# Side-chain requirements of a minibinder against Hippea MntR

A surface that mixes positive charge with exposed hydrocarbon poses a double problem: a binder must cover the nonpolar groups without stranding the charged ones. The site studied here, on the transcriptional regulator MntR from Hippea, was such a surface, with lysines and an arginine lying among aliphatic and aromatic residues. All structures and binding effects below came from computation rather than measurement.

Target sequence: MEDVKLTPSTEDYLKTIYEITKSNKVVRIKDIAKSLDVKMPSVVNAVKQLEAKNLVIHETYGYIELTPLGEKIGKKLDERHRILKEFLSDVLQVDSTISSQDACAIEHYLHPETVDRVVKFLNFLRLSPDGEPGWLKKFKLYLKTGKKECDKLEDGG

Starting binder sequence: SSEEEREALEAEANALGFEAEDIVDILVARMMQGLATEEDVELLEATAEEVLANLAQLDDEDSYEFYAEGFEGVIKQLREAVKANQ

Predicted structure:
Amino acid sequence: MEDVKLTPSTEDYLKTIYEITKSNKVVRIKDIAKSLDVKMPSVVNAVKQLEAKNLVIHETYGYIELTPLGEKIGKKLDERHRILKEFLSDVLQVDSTISSQDACAIEHYLHPETVDRVVKFLNFLRLSPDGEPGWLKKFKLYLKTGKKECDKLEDGG
Amino acid sequence: SSEEEREALEAEANALGFEAEDIVDILVARMMQGLATEEDVELLEATAEEVLANLAQLDDEDSYEFYAEGFEGVIKQLREAVKANQ
Repeated sequence: MEDVKLTPSTEDYLKTIYEITKSNKVVRIKDIAKSLDVKMPSVVNAVKQLEAKNLVIHETYGYIELTPLGEKIGKKLDERHRILKEFLSDVLQVDSTISSQDACAIEHYLHPETVDRVVKFLNFLRLSPDGEPGWLKKFKLYLKTGKKECDKLEDGG
Repeated sequence: SSEEEREALEAEANALGFEAEDIVDILVARMMQGLATEEDVELLEATAEEVLANLAQLDDEDSYEFYAEGFEGVIKQLREAVKANQ
């Protein structure tokens, strides 16, 4: 089993290429530049680094394609992003846009064990009878009111 | 200043790159439909020359080589398609 080491920046490029491939299957330098809000020469540099690692290939028509290895790693990066975004949005109740931004900011620095535990925690939450545990419902109410207004009723009853 | 001049060249490179990829998309579609003409080849060659000249001013050898290889391949295929139409 071979581990491919990528910088956070290069991981973002590979993940973006993966996302574009799943949306329309043709990846152009301008699509990557637009998605990451960077200039095309910066994208060219990143693509050359990924190509050197056998993660992408540059086709004759100027298109970028994932190798099988590139697709495998890109899929893992995308899944990591989605899991972190889900935790931030569905558990911590952070706005969807902010959750995506924060997931992008932190995902590169988490050990695989931490990500695995987030996955297991999310799956565990879904085992609740309503698909959502009672403590999470109380947390959502607390976020709206700033108080645990049911504390006295729960104590009394 | 030289920093402002470089930033202007980088912005131009970005804009030219976007425009060039749009042109390539159109010309490749025409080629695949059997509609390629000599004017298409001339447009692609002019586009390539403009992009590469700009990258040479930036002294961005990696981008220059990347685009030069890409243009060379597409131009060759487009020329062959034009000959096949004659």

The 86-residue binder met the target through its first and third helices. Each variant was built on the best design so far, called the baseline, and compared with it.

## 1. Positions 62, 66, 67 and 74

The binder was changed by four substitutions: aspartate 62 to tyrosine, phenylalanine 66 to tyrosine, tyrosine 67 to glutamate and valine 74 to tryptophan. On the target, Asp62 had formed a salt bridge with Lys48, Phe66 had rested against Ile29, Val44, Val47 and His58, Tyr67 against Val44, and Val74 against Tyr61.

Predicted binding was impaired, and the variant could not be placed reliably. Adding polar groups at nonpolar contacts may have contributed, but no substitution was isolated.

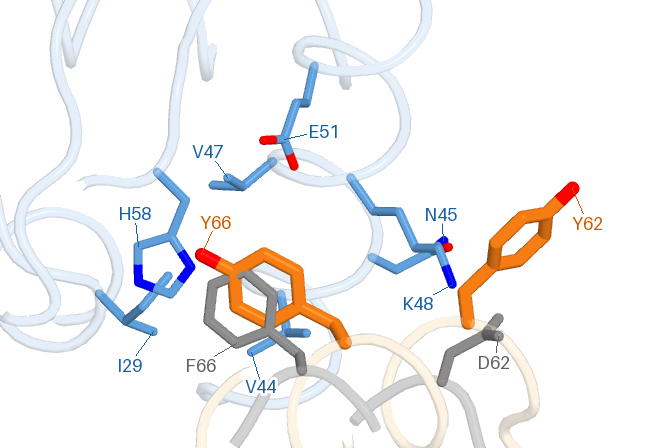
Phenylalanine 66 to tyrosine and aspartate 62 to tyrosine near target Ile29, Val44, Lys48 and His58, with old side chains gray, new ones orange and target residues blue. Dashes in these pictures mark polar contacts in a single prediction; the text follows the consensus of the predictions, so the two can differ.

## 2. Position 77

Glutamine 77 to aspartate replaced a third-helix residue that lay against target Tyr61 and hydrogen-bonded to it. The substitution greatly tightened predicted binding, and the variant became the baseline.

Asp77 kept both interactions. Elsewhere, binder Phe66 gained target Ile64 and binder Glu69 formed a hydrogen bond with target His58, while binder Tyr67 left target Val44. The shorter, charged side chain may have accepted the tyrosine's hydrogen bond more effectively and reseated the helix.

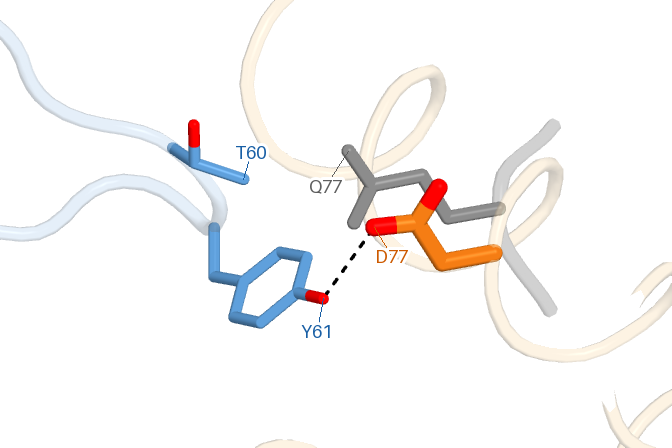
Glutamine 77 to aspartate, beside target Thr60 and Tyr61.

## 3. Position 28

Valine 28 to isoleucine enlarged a first-helix contact with target Tyr61. Neither variant nor baseline was clearly the better predicted binder, so valine stayed. Ile28 met the same tyrosine, and its extra carbon apparently added little.

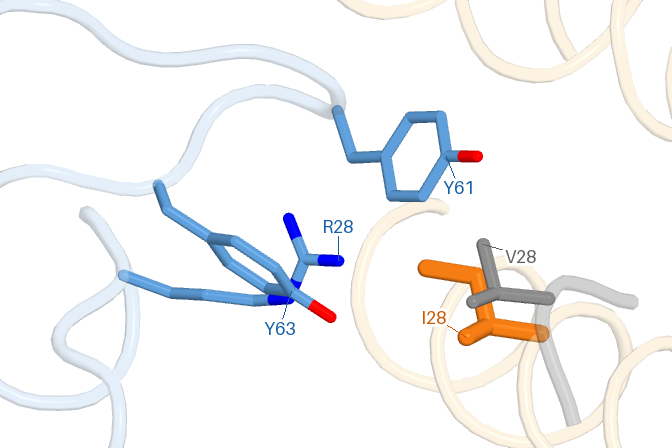
Valine 28 to isoleucine, with target Arg28, Tyr61 and Tyr63.

## 4. Position 18

Phenylalanine 18 to tryptophan enlarged a first-helix ring that lay against target Lys30, Ala33, Lys34 and Met40. Modelled binding was worse than that of the baseline, which was kept. Trp18 retained the lysines and methionine but lost Ala33, suggesting that the indole was too bulky to settle there.

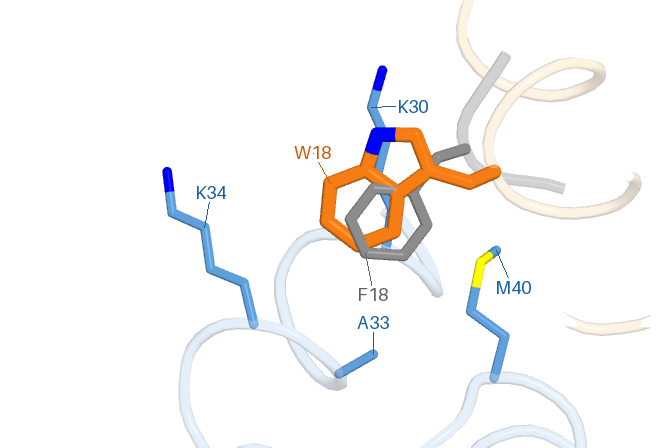
Phenylalanine 18 to tryptophan, with target Lys30, Ala33, Lys34 and Met40.

## 5. Position 73

The binder was changed from glycine 73 to valine, where the third helix grazed target Tyr61. Predicted binding was impaired, and glycine was retained.

Val73 only brushed target Thr60 and Tyr61. Binder Phe66 lost target Ile64, binder Glu69 lost its bond to target His58, and binder Tyr67 returned to target Val44. This reversed the rearrangement seen with Asp77, as though the branched side chain had nudged the helix back.

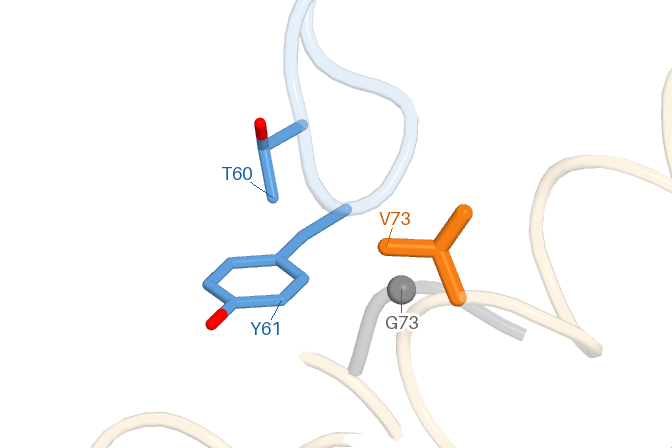
Glycine 73 to valine, beside target Thr60 and Tyr61.

## 6. Positions 18, 21, 62 and 69

This variant combined phenylalanine 18 to tryptophan, glutamate 21 to isoleucine, aspartate 62 to alanine and glutamate 69 to arginine. Phe18 had covered the target's Met40 patch, and Glu21 had touched target Ile29, Lys30 and Met40 while hydrogen-bonding to the Lys30 backbone. Asp62 had paired with target Lys48, and Glu69 with target His58.

The substitutions greatly loosened predicted binding and were discarded. No dependable complex emerged. Trp18 had been unfavorable alone, and removing three carboxylates opposite a basic surface probably compounded the harm.

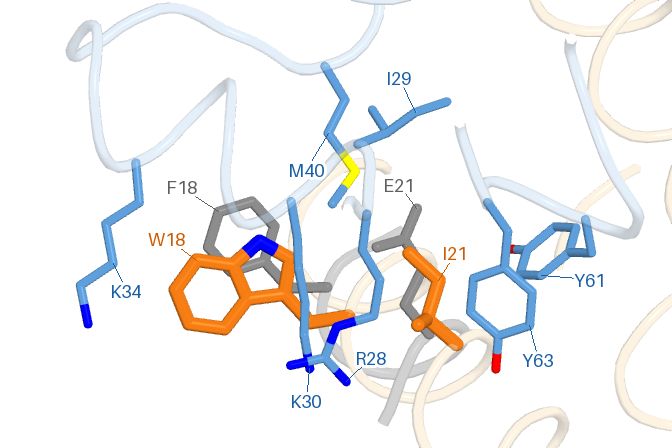
Glutamate 21 to isoleucine and phenylalanine 18 to tryptophan, near target Ile29, Lys30, Lys34 and Met40.

## 7. Positions 14, 28, 65 and 77

Asparagine 14 to leucine, valine 28 to serine, glutamate 65 to tyrosine and glutamine-derived aspartate 77 to glycine were made together. Asn14 had touched target Lys39 and hydrogen-bonded to the target's Met40 backbone, Glu65 had formed a salt bridge with target Lys48, and Val28 and Asp77 had engaged target Tyr61.

The baseline was by far the better predicted binder and remained in place. The variant's position was uncertain, so no culprit could be assigned, although leucine and glycine could not have supplied the former side-chain hydrogen bonds.

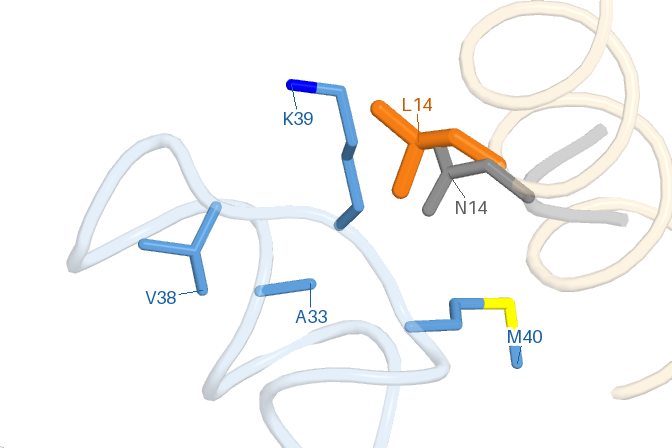
Asparagine 14 to leucine, near target Val38, Lys39 and Met40.

## 8. Positions 28, 60, 62 and 70

The substitutions were valine 28 to isoleucine, aspartate 60 to glutamate, aspartate 62 to asparagine and glycine 70 to methionine. On the target, Val28 had touched Tyr61, the loop residue Asp60 had grazed Pro41, Asp62 had paired with Lys48, and Gly70 had skimmed Tyr61 and Gly62.

Modelled binding was far better than that of the baseline, and all four were carried forward.

Glu60 now rested against target Pro41, and Met70 against target Tyr61 and Gly62. Asn62 exchanged the salt bridge for a hydrogen bond with target Asn45 while still touching Lys48. Ile28 stayed on Tyr61, and binder Glu21 gained target Arg28. The longer side chains plausibly filled gaps at the interface. Ile28 had been neutral alone, but the gain could not be apportioned among the others.

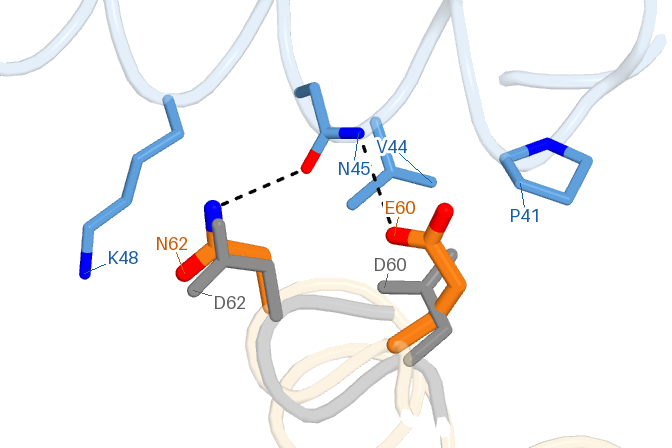
Aspartate 62 to asparagine and aspartate 60 to glutamate, with target Pro41, Val44, Asn45 and Lys48.

## 9. Position 74

The binder was changed from valine 74 to isoleucine, at a third-helix contact with target Tyr61. There was no net effect on predicted binding, and valine stayed. Ile74 met the same ring, which either branched side chain seemed to cover adequately.

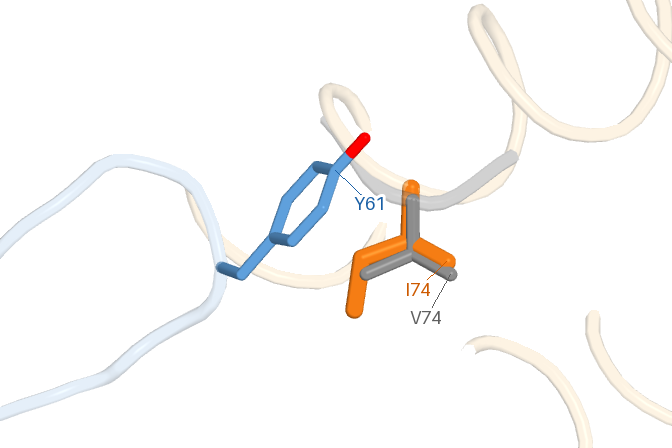
Valine 74 to isoleucine, beside target Tyr61.

## 10. Position 31

Methionine 31 to leucine shortened a first-helix side chain lying against target Tyr61. The substitution preserved predicted binding and was not adopted. Leu31 scarcely reached the tyrosine, suggesting that this contact contributed little.

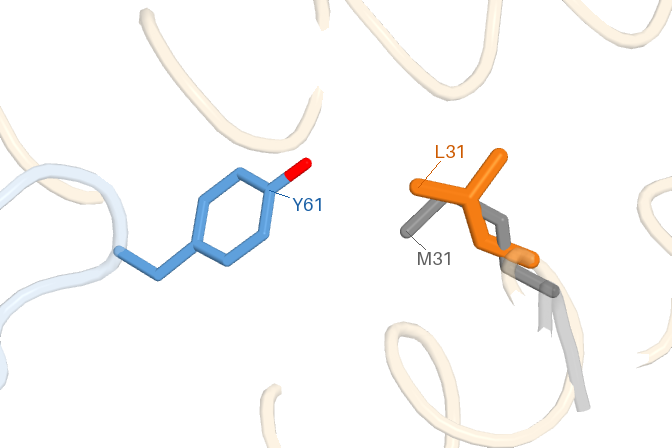
Methionine 31 to leucine, beside target Tyr61.

## 11. Positions 18, 24, 58 and 74

This variant carried phenylalanine 18 to tyrosine, valine 24 to alanine, leucine 58 to alanine and valine 74 to isoleucine. Phe18 had covered the target's Met40 patch, Val24 had grazed target Arg28, Leu58 in the second helix had no persistent target contact, and Val74 had touched target Tyr61.

Neither design was clearly the better predicted binder, so the baseline stood. Tyr18 lost target Ala33, while the other three behaved as before. Binder Asn14 gained contact with target Met40, and binder Glu65 a salt bridge with target Lys48. The substitutions were either individually mild or offset one another.

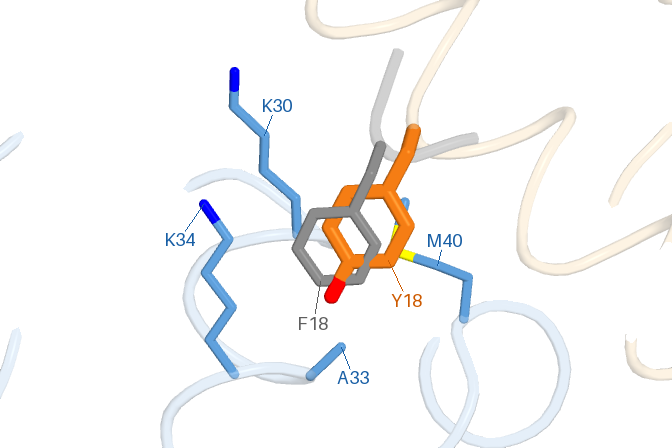
Phenylalanine 18 to tyrosine, with target Lys30, Ala33, Lys34 and Met40.

## 12. Positions 18, 21, 66 and 70

Phenylalanine 18 to isoleucine, glutamate 21 to methionine, phenylalanine 66 to aspartate and methionine 70 to tyrosine were combined. On the target, Phe18 and Glu21 had both met Lys30 and Met40, with Glu21 bonding to the Lys30 backbone. Phe66 had touched Ile29, Val44, His58, Gly62 and Ile64, and Met70 had covered Tyr61 and Gly62.

Modelled binding was far worse than that of the baseline, which was kept. No credible arrangement was found. Placing a charge in the largely nonpolar seat of Phe66 was a likely cause, though it was not tested alone.

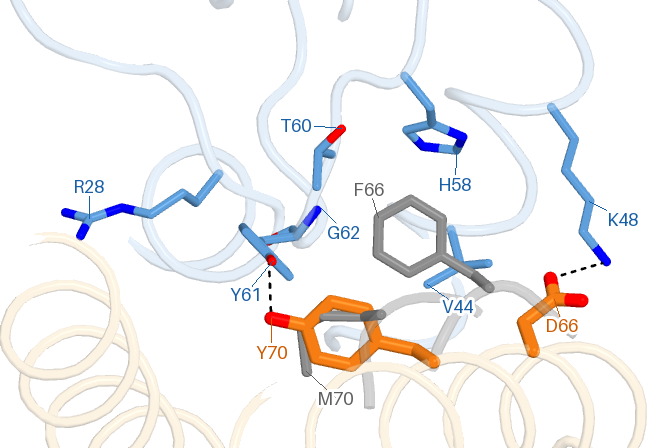
Phenylalanine 66 to aspartate and methionine 70 to tyrosine, near target Val44, His58, Tyr61 and Gly62.

## 13. Position 14

The binder was changed from asparagine 14 to aspartate, where the first helix touched target Lys39 and hydrogen-bonded to the Met40 backbone. No net effect on binding was predicted, and asparagine stayed. Asp14 kept both interactions, suggesting that a small hydrogen-bond acceptor sufficed regardless of charge.

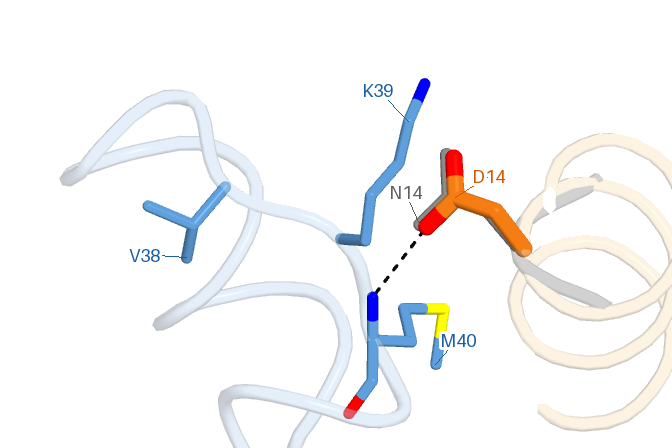
Asparagine 14 to aspartate, with target Val38, Lys39 and Met40.

## 14. Position 13

Alanine 13 to asparagine altered a first-helix residue that grazed target Pro41. The substitution preserved predicted binding and was set aside. Asn13 remained equally peripheral, apparently finding no partner for its amide.

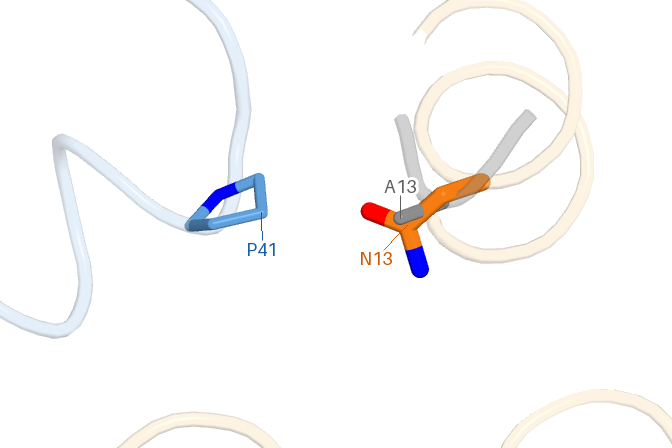
Alanine 13 to asparagine, beside target Pro41.

## 15. Position 18

Phenylalanine 18 to leucine removed the ring lying against target Lys30, Ala33, Lys34 and Met40. Neither variant nor baseline was the clearly better predicted binder, and phenylalanine stayed. Leu18 held only Lys30, while binder Tyr67 gained target Met40, perhaps in partial compensation.

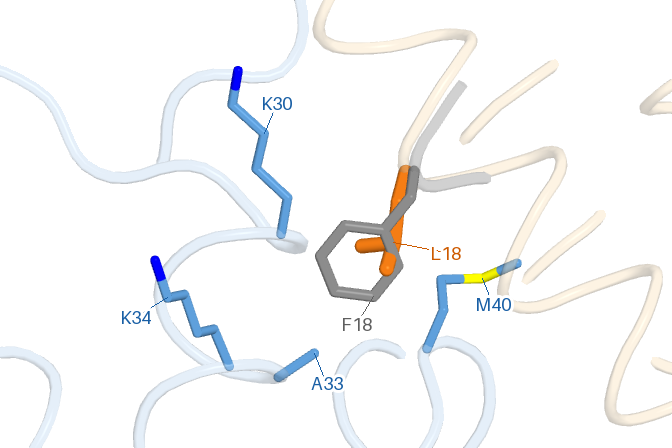
Phenylalanine 18 to leucine, with target Lys30, Ala33, Lys34 and Met40.

## 16. Position 18

Phenylalanine 18 to isoleucine put a β-branched side chain on that same target patch. Modelled binding was on par with that of the baseline, which was retained.

Ile18 touched only target Met40. Since leucine and isoleucine both lost Ala33 without penalty, the cost of tryptophan, tested on an earlier baseline, more likely reflected bulk than that missing contact.

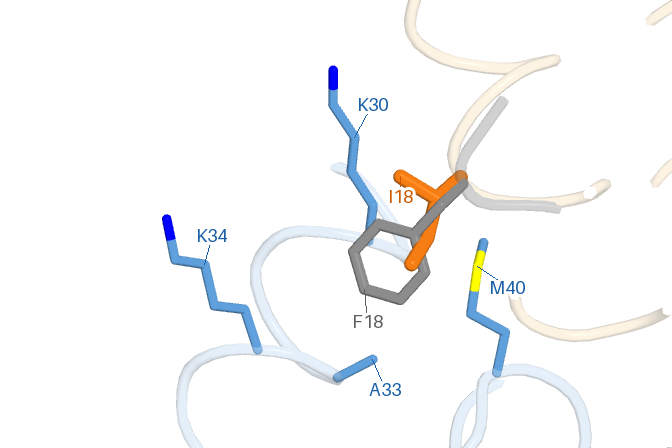
Phenylalanine 18 to isoleucine, with target Lys30, Ala33, Lys34 and Met40.

## The resulting design and the demands of the site

The best design was variant 8, carrying Ile28, Glu60, Asn62, Met70 and Asp77. It was predicted to bind far better than the starting design, with a confidently modelled interface.

Final binder sequence: SSEEEREALEAEANALGFEAEDIVDILIARMMQGLATEEDVELLEATAEEVLANLAQLDEENSYEFYAEMFEGVIKDLREAVKANQ

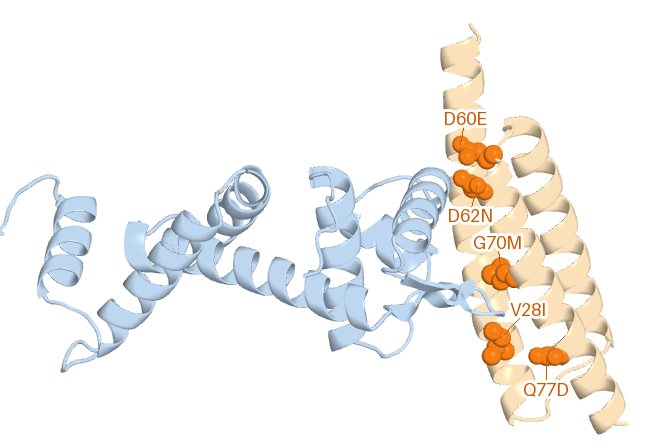
The final complex, with the target pale blue, the binder pale orange and side chains differing from the start as orange spheres.

The predictions favored surrounding target Tyr61 with aliphatic side chains at binder positions 28, 31, 70 and 74, together with a short hydrogen-bond acceptor at 77. Asp77 was the only substitution to improve predicted binding alone, whereas Met70, Glu60 and Asn62 were supported as part of a group. Binder Phe66 occupied the largely nonpolar patch around target Ile29, Val44 and Ile64, with binder Glu69 bonding to target His58.

On the binder's first helix, the favored design kept acidic Glu21, Asp22 and Asp25 opposite target Arg28 and Lys30, and a small acceptor at 14 for the target's Met40 backbone. Position 18 accepted several moderately sized hydrophobic residues.

The predictions disfavored tryptophan at 18 and valine in place of Gly73. Less certainly, because these came only in combinations, they argued against polar replacements for Phe66 and against removing the hydrogen-bonding groups at 14, 21, 69 and 77.